Biochemist: The target is an L,D-transpeptidase from Gammaproteobacteria: MPPAFARRCGRGLAPGAAWAPAVALCGALLLAPGQTAAAETWLLIDTGERVLQVMDGERAVHRFENIAIGRGGAASRRARGDTQTPLGTFRISSIREETRYHRFFGINYPALDDALRAHASGKIDDAELAAIRRAHELGREPPASTPLGGNIGIHGLGAGDPRVHEDFNWTDGCIALTNEQVDELSQWVRPRMIVVIR

The starting binder is a nanobody, numbered sequentially along its chain: QVQLQESGGGLVQPGGSLRLSCAASGSISSFFYMGWYRQDPGKGRELVALIFPDGQTMYAGSVKGRFTISRDNAKNTVYLEMSSLKPEDTAVYYCNAFRYNPDGIAESFWGQGTQVTVSS

Computed backbone of the complex, before any changes:
């Protein structure tokens, strides 16, 4: 793969991922209480502190330090090729092992609000917005081919140099962990799990 | 196989400057990054500087502000401009290029090294 393809984090099939049941506490009669508790774990990525936490409600139950993000830093309005990690709220859309990155947990970037802002500013057209909207309606990973890019996720180093990871935000926009950290993280990661990047 | 050839090392007094060059046998745009490492005898290689295809650069704290990495895509060459050199900068300097090939397998290429010696 030429470096231009490395602007995307990892390459993998993005099948329509099944999602975990929605966490809903609407009323006692229709909800199973245990499912709500199990579905409350989520990931909090603090790009400034370079930390990824596994959260249960508001409690951090595990913490991964010295994560790396995109070379362009974090931004609310990233575009394909700008090497920025997108801020916002996402869900896990794929879980796979990769020779390149050891493991890859894809997120459903761009979110619908990313797409709506990009459309309002003329960065994407009606067809591109419709494709992203449809992907979200179907619970699938949005297309990576729009000017917003895609293929954002959480992954390991694979055979990459740990020294580069230790000292720098080096990715094209993904969140990188060490191979050991991403193996440990895989114990919590589930389809549709909420991921907050701030 | 990509070959990397360093040049420009030598003996210099403290406070002096040197420019290292790394010529690649092919297009450098295919690499995820290129960079410079250095090594004292009996120690592991230390990362010095990286440059990415988009021109972004990164530096080890020990050289930040004194060293500058740059690239010339037309010559397929990466440079390390070293200024305000100190005795602790004495090392063999290695050029490195890293990429994932189309099959997703990591490839790391190294030059033979060039000696930099900083002493009075």

Structural biologist: Nothing here is measured; the structures and the effects on binding are all computed predictions.

Biochemist: The first design makes the binder edits S30->R and Y100->K. S30, in CDR1, has no lasting target contact. Y100, in CDR3, rests against target R100 and Y101 and hydrogen bonds to the backbone of target R100 and L157. Is this a poorer binder than the start?

Structural biologist: Yes, it is predicted to be far poorer, so the start remains the working design. No reliable binding arrangement emerges. Lysine probably cannot replace tyrosine's ring and hydroxyl, especially beside a positive target arginine, though S30->R may contribute.

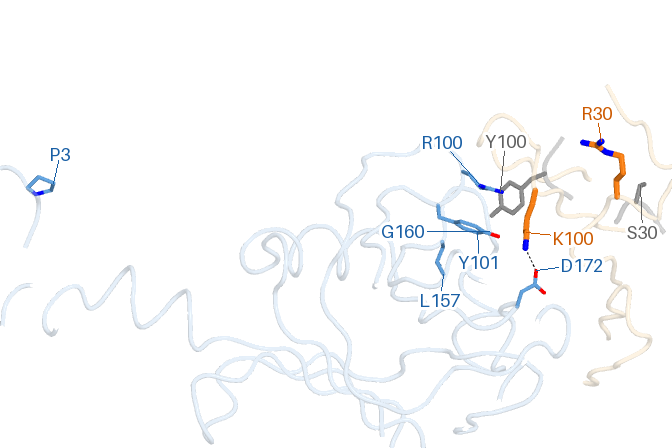
Binder edits Y100->K and S30->R, with old side chains in gray, new ones in orange, and target residues including R100, Y101 and L157 in blue. The close-ups each come from a single predicted structure, whose polar contacts are dashed; the text counts only contacts that most of the models share.

Biochemist: S29->A and F31->Y change two CDR1 residues with no steady hold on the target. Tell me plainly whether they help or harm binding.

Structural biologist: They harm predicted binding severely, and the nanobody can no longer be placed with confidence. The contacts don't explain this; an effect on the loop's shape is one possibility.

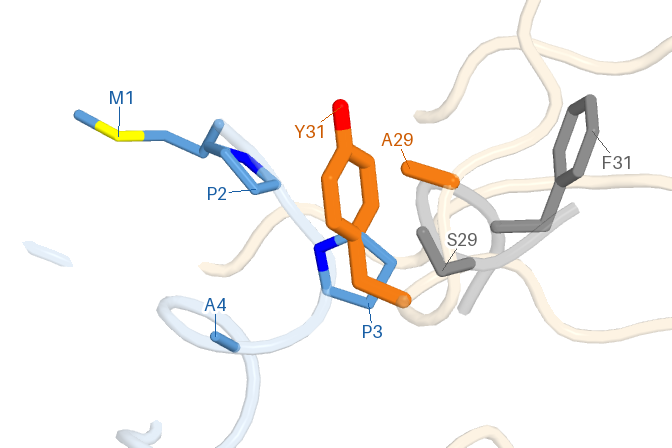
Binder edits S29->A and F31->Y, laid onto the earlier design's pose, with target M1, P2, P3 and A4.

Biochemist: Binder F32, in CDR1, lies against target A6 and W170, and binder F52, in CDR2, against target R71. Evaluate the effect of F32->L with F52->V on affinity.

Structural biologist: Predicted affinity drops sharply, with no convincing complex. Flat rings suit the flat faces of tryptophan and arginine, and smaller, branched side chains may fit them poorly. Either edit could be responsible.

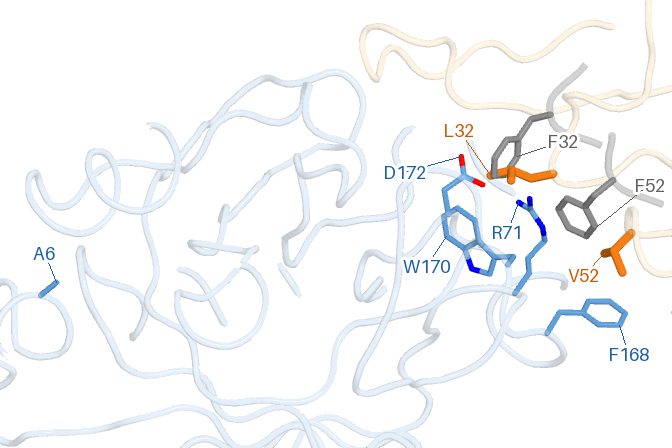
Binder edits F32->L and F52->V, with target A6, R71 and W170.

Biochemist: Next come S30->Y, at the binder serine with no stable partner, and F98->T, at a CDR3 ring that sits on target G160. Is this a poorer binder than the working design?

Structural biologist: Yes, much poorer in the prediction, and its placement is uncertain. Glycine leaves backbone exposed for a ring to cover, and threonine may be too short for that. The added bulk at binder position 30 could also matter.

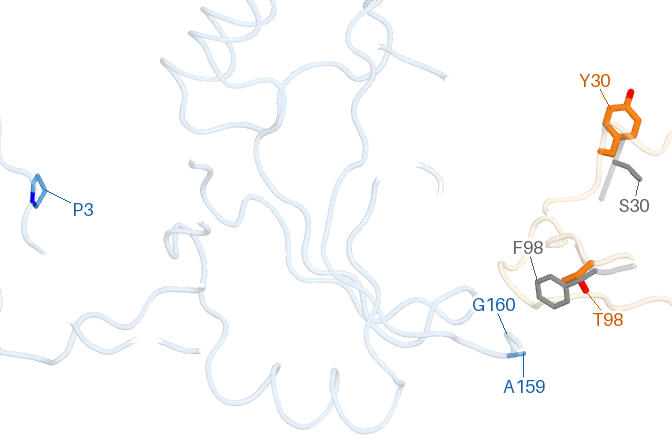
Binder edits F98->T and S30->Y, with target P3, A159 and G160.

Biochemist: Binder Y59, in CDR2, only grazes target F168. Does Y59->V help or harm?

Structural biologist: It helps predicted binding, and V59 enters the working design. The valine makes no persistent target contact, and binder Y100 stops leaning on target Y101. Neither change explains the gain, but the ring at binder position 59 appears dispensable.

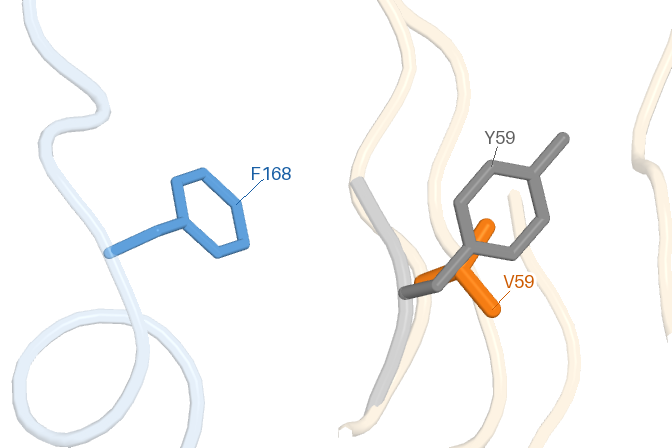
Binder edit Y59->V, with target F168.

Biochemist: Binder D54, in CDR2, forms a salt bridge with target R71, while binder S30 has no regular partner. What do S30->Y and D54->W do to affinity?

Structural biologist: Computed affinity falls steeply, and no dependable pose remains. Trading the negative charge beside that arginine for a bulky indole is a plausible cause. However, S30->Y also appears in an earlier losing design, so I can't blame D54->W alone.

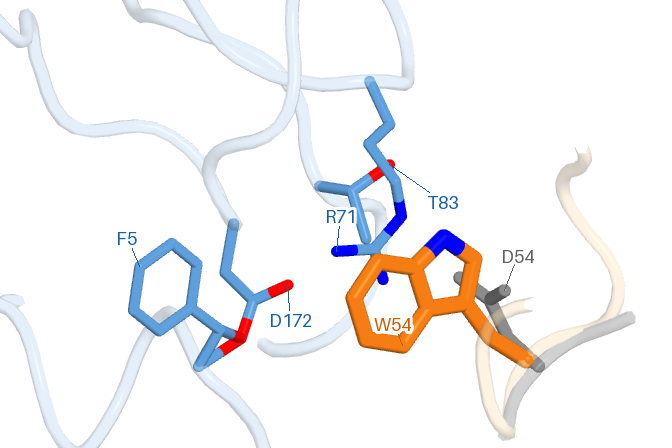
Binder edit D54->W, laid onto the earlier design's pose, with target F5, R71, T83 and D172.

Biochemist: F52->Y adds a hydroxyl to the binder ring lying against target R71. Is this variant a poorer binder than the working design?

Structural biologist: Yes, it is predicted to be far poorer. The tyrosine still meets target R71, so the contacts offer no clear explanation. Perhaps the site has no room or hydrogen-bonding partner for the hydroxyl.

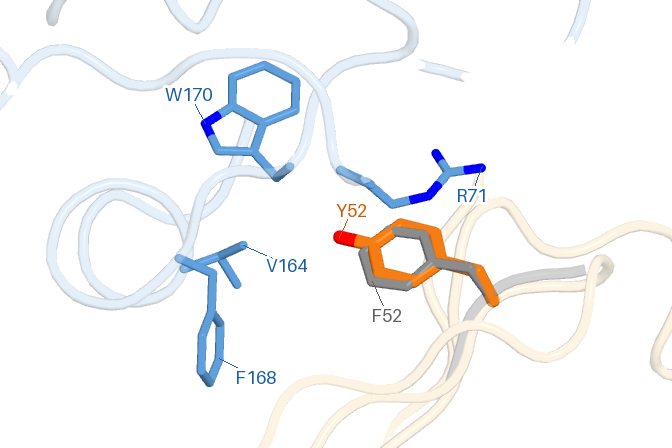
Binder edit F52->Y, with target R71, V164, F168 and W170.

Biochemist: Binder F32 now touches target F5 and W170. Binder Y100 rests on target R100 and bonds to the backbone there and at L157. Tell me plainly whether F32->P with Y100->G helps or harms.

Structural biologist: It does great harm to modelled binding. The nanobody shifts, its P32 only brushes target R71 and W170, and its G100 holds nothing steadily. Binder Y33 and F52 reach target W170, and Y33 bonds to the backbone of target D161, but binder Q56 loses its bond to target T83. The new contacts apparently cannot make up for removing both rings.

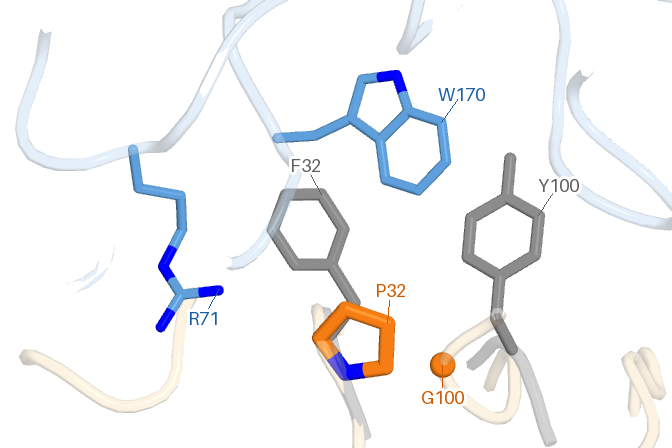
Binder edits Y100->G and F32->P, with the old binder laid onto the new pose beside target R71 and W170.

Biochemist: Binder L50, in CDR2, nestles against target V164 and F168; binder N101, in CDR3, has no consistent contact. Evaluate the effect of L50->R with N101->R on affinity.

Structural biologist: Expected affinity decreases greatly, with no well-defined complex. Putting a long, charged side chain against a hydrophobic patch is the likelier problem, although the edits aren't separated here.

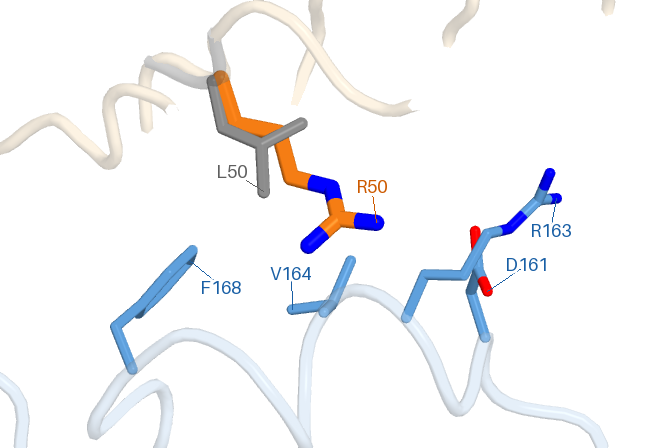
Binder edit L50->R, laid onto the earlier design's pose, with target D161, R163, V164 and F168.

Biochemist: Now L50->R, facing that same patch, is paired with F32->Y, at the binder ring touching target F5 and W170. Is this a poorer binder than the working design?

Structural biologist: Yes, by a wide predicted margin, again without a trustworthy pose. The shared arginine fits the idea that this patch disfavors charge, but the new hydroxyl at binder position 32 could hurt too.

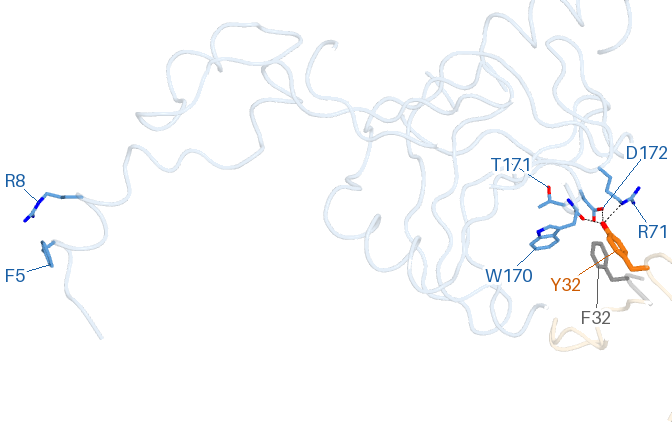
Binder edit F32->Y, with target F5, R8, R71 and W170.

Biochemist: F52->L keeps a hydrophobic side chain where the binder's ring meets target R71. Does it help or harm?

Structural biologist: It harms predicted binding badly, leaving the nanobody's position unresolved. Since leucine and tyrosine both fare poorly, I infer that this spot prefers a flat ring without a polar tip.

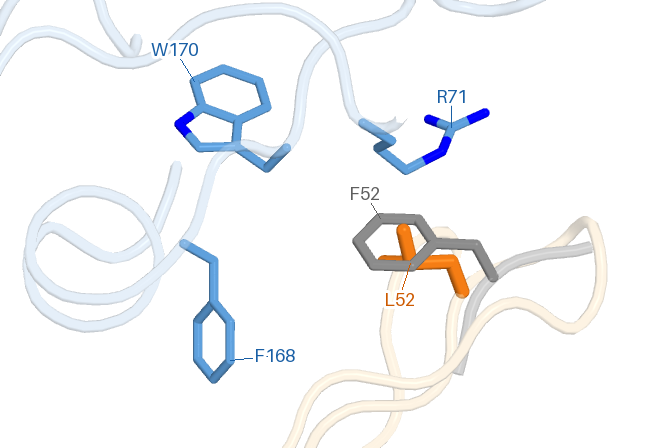
Binder edit F52->L, with target R71, F168 and W170.

Biochemist: In CDR1, binder Y33 contacts target V164, and binder S30 still lacks a steady partner. How do S30->T and Y33->W affect affinity?

Structural biologist: There is no discernible effect on predicted affinity, so neither edit is kept. Binder T30 finds no lasting partner, W33 covers target D161 as well as V164, and binder Y100 gains a hydrogen bond to the backbone of target A159. A larger ring seems tolerated, but added contacts need not improve a design.

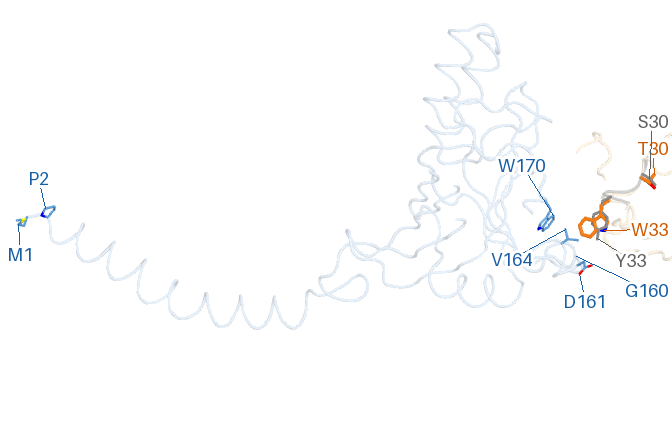
Binder edits Y33->W and S30->T, with target G160, D161, V164 and W170.

Biochemist: S30->P changes that same serine, and Q56->H changes a CDR2 residue that lies along target R71 and hydrogen bonds to target T83. Is this a poorer binder than the working design?

Structural biologist: No, it is predicted to be better, and both edits join V59. Binder P30 has no stable contact, while H56 keeps target R71 but gives up the bond to T83. Binder F52 gains target W170, and binder Y100 loses its bond to the backbone of target R100. Histidine's ring may suit the arginine, or proline may steady CDR1; I can't assign the credit.

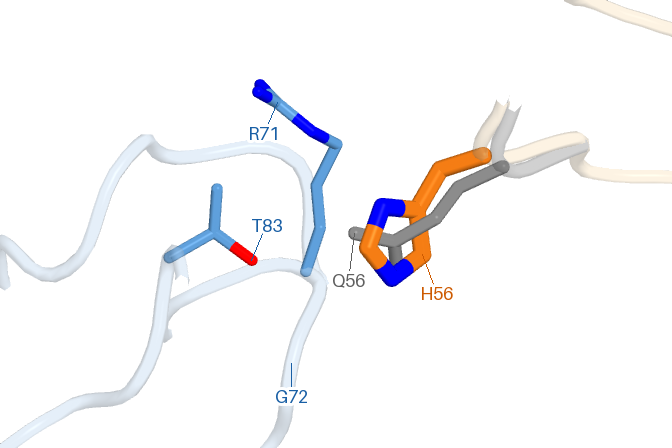
Binder edit Q56->H, with target R71, G72 and T83.

Biochemist: Y33->L replaces the binder ring resting on target V164. Tell me plainly whether it helps or harms.

Structural biologist: It harms computed binding greatly. The leucine makes no sustained contact, binder F32 leaves target W170, and binder A106 leaves target A159. Binder Y100 does gain packing on target A159 and bonds to the backbone there and at R100. Leucine probably lacks the reach and breadth that tyrosine and tryptophan share.

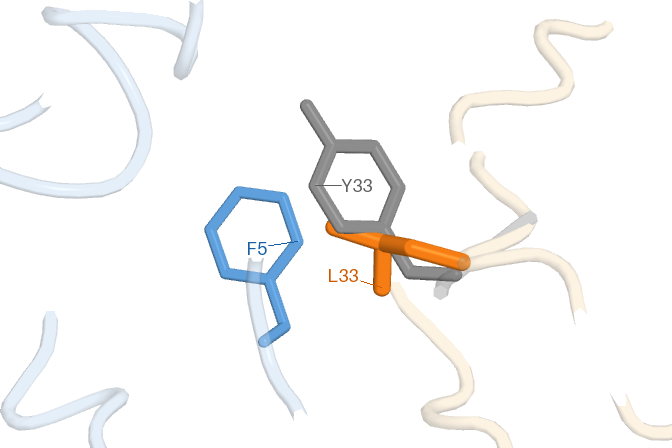
Binder edit Y33->L, with the old binder laid onto the new pose and target F5 shown.

Biochemist: P30->S restores serine where the binder's proline has no steady contact, and I105->G removes a CDR3 side chain that just skims target T99. Evaluate their effect on affinity.

Structural biologist: Predicted affinity increases, and both edits are carried forward. Binder S30 still has no regular partner, and G105 lightly touches target R100. Target A159 now meets binder F98 instead of A106. Glycine may let CDR3 settle differently, though the restored serine could contribute.

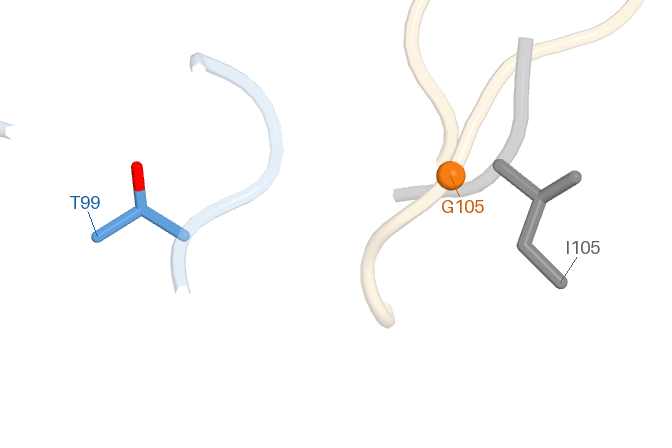
Binder edit I105->G, with target T99.

Biochemist: Binder F52 now sits against target R71 and W170. Is the F52->D variant a poorer binder than the working design?

Structural biologist: Yes, far poorer as modelled. The aspartate touches target R71 and forms a salt bridge with it, but loses W170, and binder H56 and M58 both lose their packing against that arginine. An added charge pair apparently cannot replace the packing around the ring.

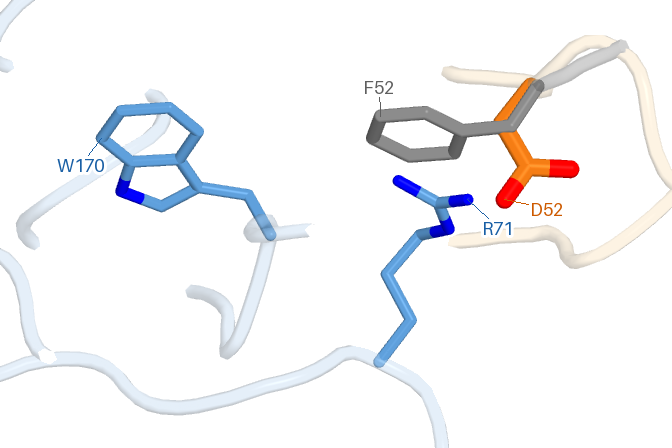
Binder edit F52->D, with target R71 and W170.

Biochemist: Binder Y33 rests on target V164, and binder G105 grazes target R100. Does Y33->K with G105->L help or harm?

Structural biologist: It harms predicted binding severely, and no clear pose emerges. Lysine is probably a poor substitute for a ring beside valine, and leucine may restrict CDR3. Their effects can't be separated.

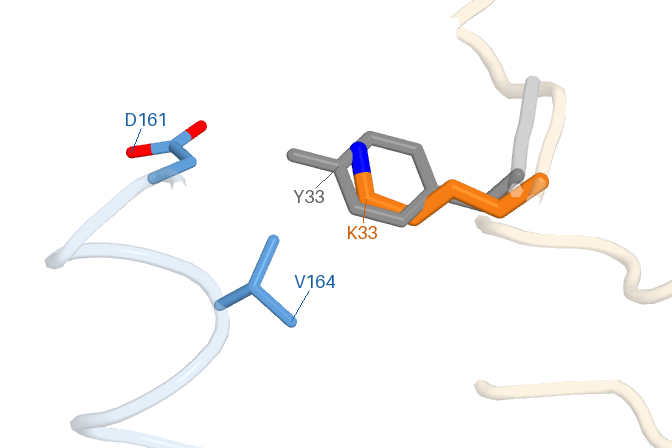
Binder edit Y33->K, with target D161 and V164.

Biochemist: Which design comes out best overall?

Structural biologist: The one carrying Q56->H, Y59->V and I105->G, with position 30 back to serine. It has a confidently modelled interface and is predicted to bind far better than the start: QVQLQESGGGLVQPGGSLRLSCAASGSISSFFYMGWYRQDPGKGRELVALIFPDGHTMVAGSVKGRFTISRDNAKNTVYLEMSSLKPEDTAVYYCNAFRYNPDGGAESFWGQGTQVTVSS

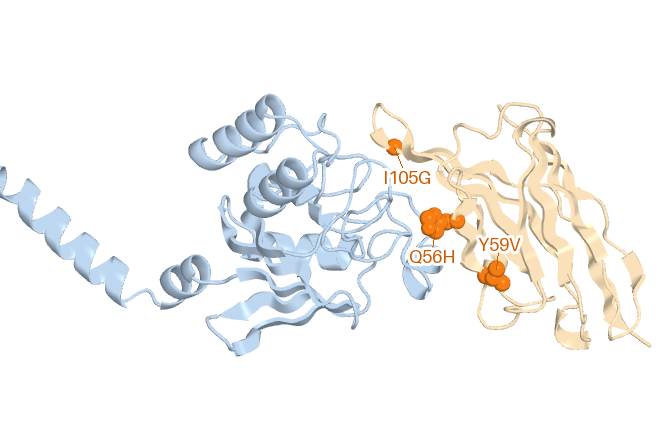
The whole final complex, with the target in pale blue, the binder in pale orange, and the side chains that differ from the start as orange spheres.

Biochemist: So what does this target want from a binder?

Structural biologist: The predictions favor surrounding target R71 with binder F52, H56 and M58, while binder D54 supplies the opposite charge. Binder F32, F52 and M58 also cover target W170. Phenylalanine at 52 is the clearest preference, since tyrosine, leucine and aspartate each do much worse on their own.

Over target V164 and F168, they favor hydrophobic side chains, supplied by binder L47, L50 and M58, plus an aromatic at binder position 33, where tyrosine or tryptophan serves and leucine doesn't. Nearby, the binder's framework adds hydrogen bonds, from Y37 to target D161 and from the R45 backbone to target R163.

In CDR3, the favored design lays F98 over target A159 and G160, and Y100 against target R100 and Y101, with a hydrogen bond to the backbone of target L157. Support for keeping binder F32, L50, D54, F98 and Y100 comes from paired edits, so it is less certain.

Overall, the predictions argue against shrinking the interface rings or putting charge against the hydrophobic patch. The predicted gains come from designs that keep those rings and mostly alter positions with little direct contact, although the loss with binder S29->A and F31->Y shows that such positions aren't automatically safe.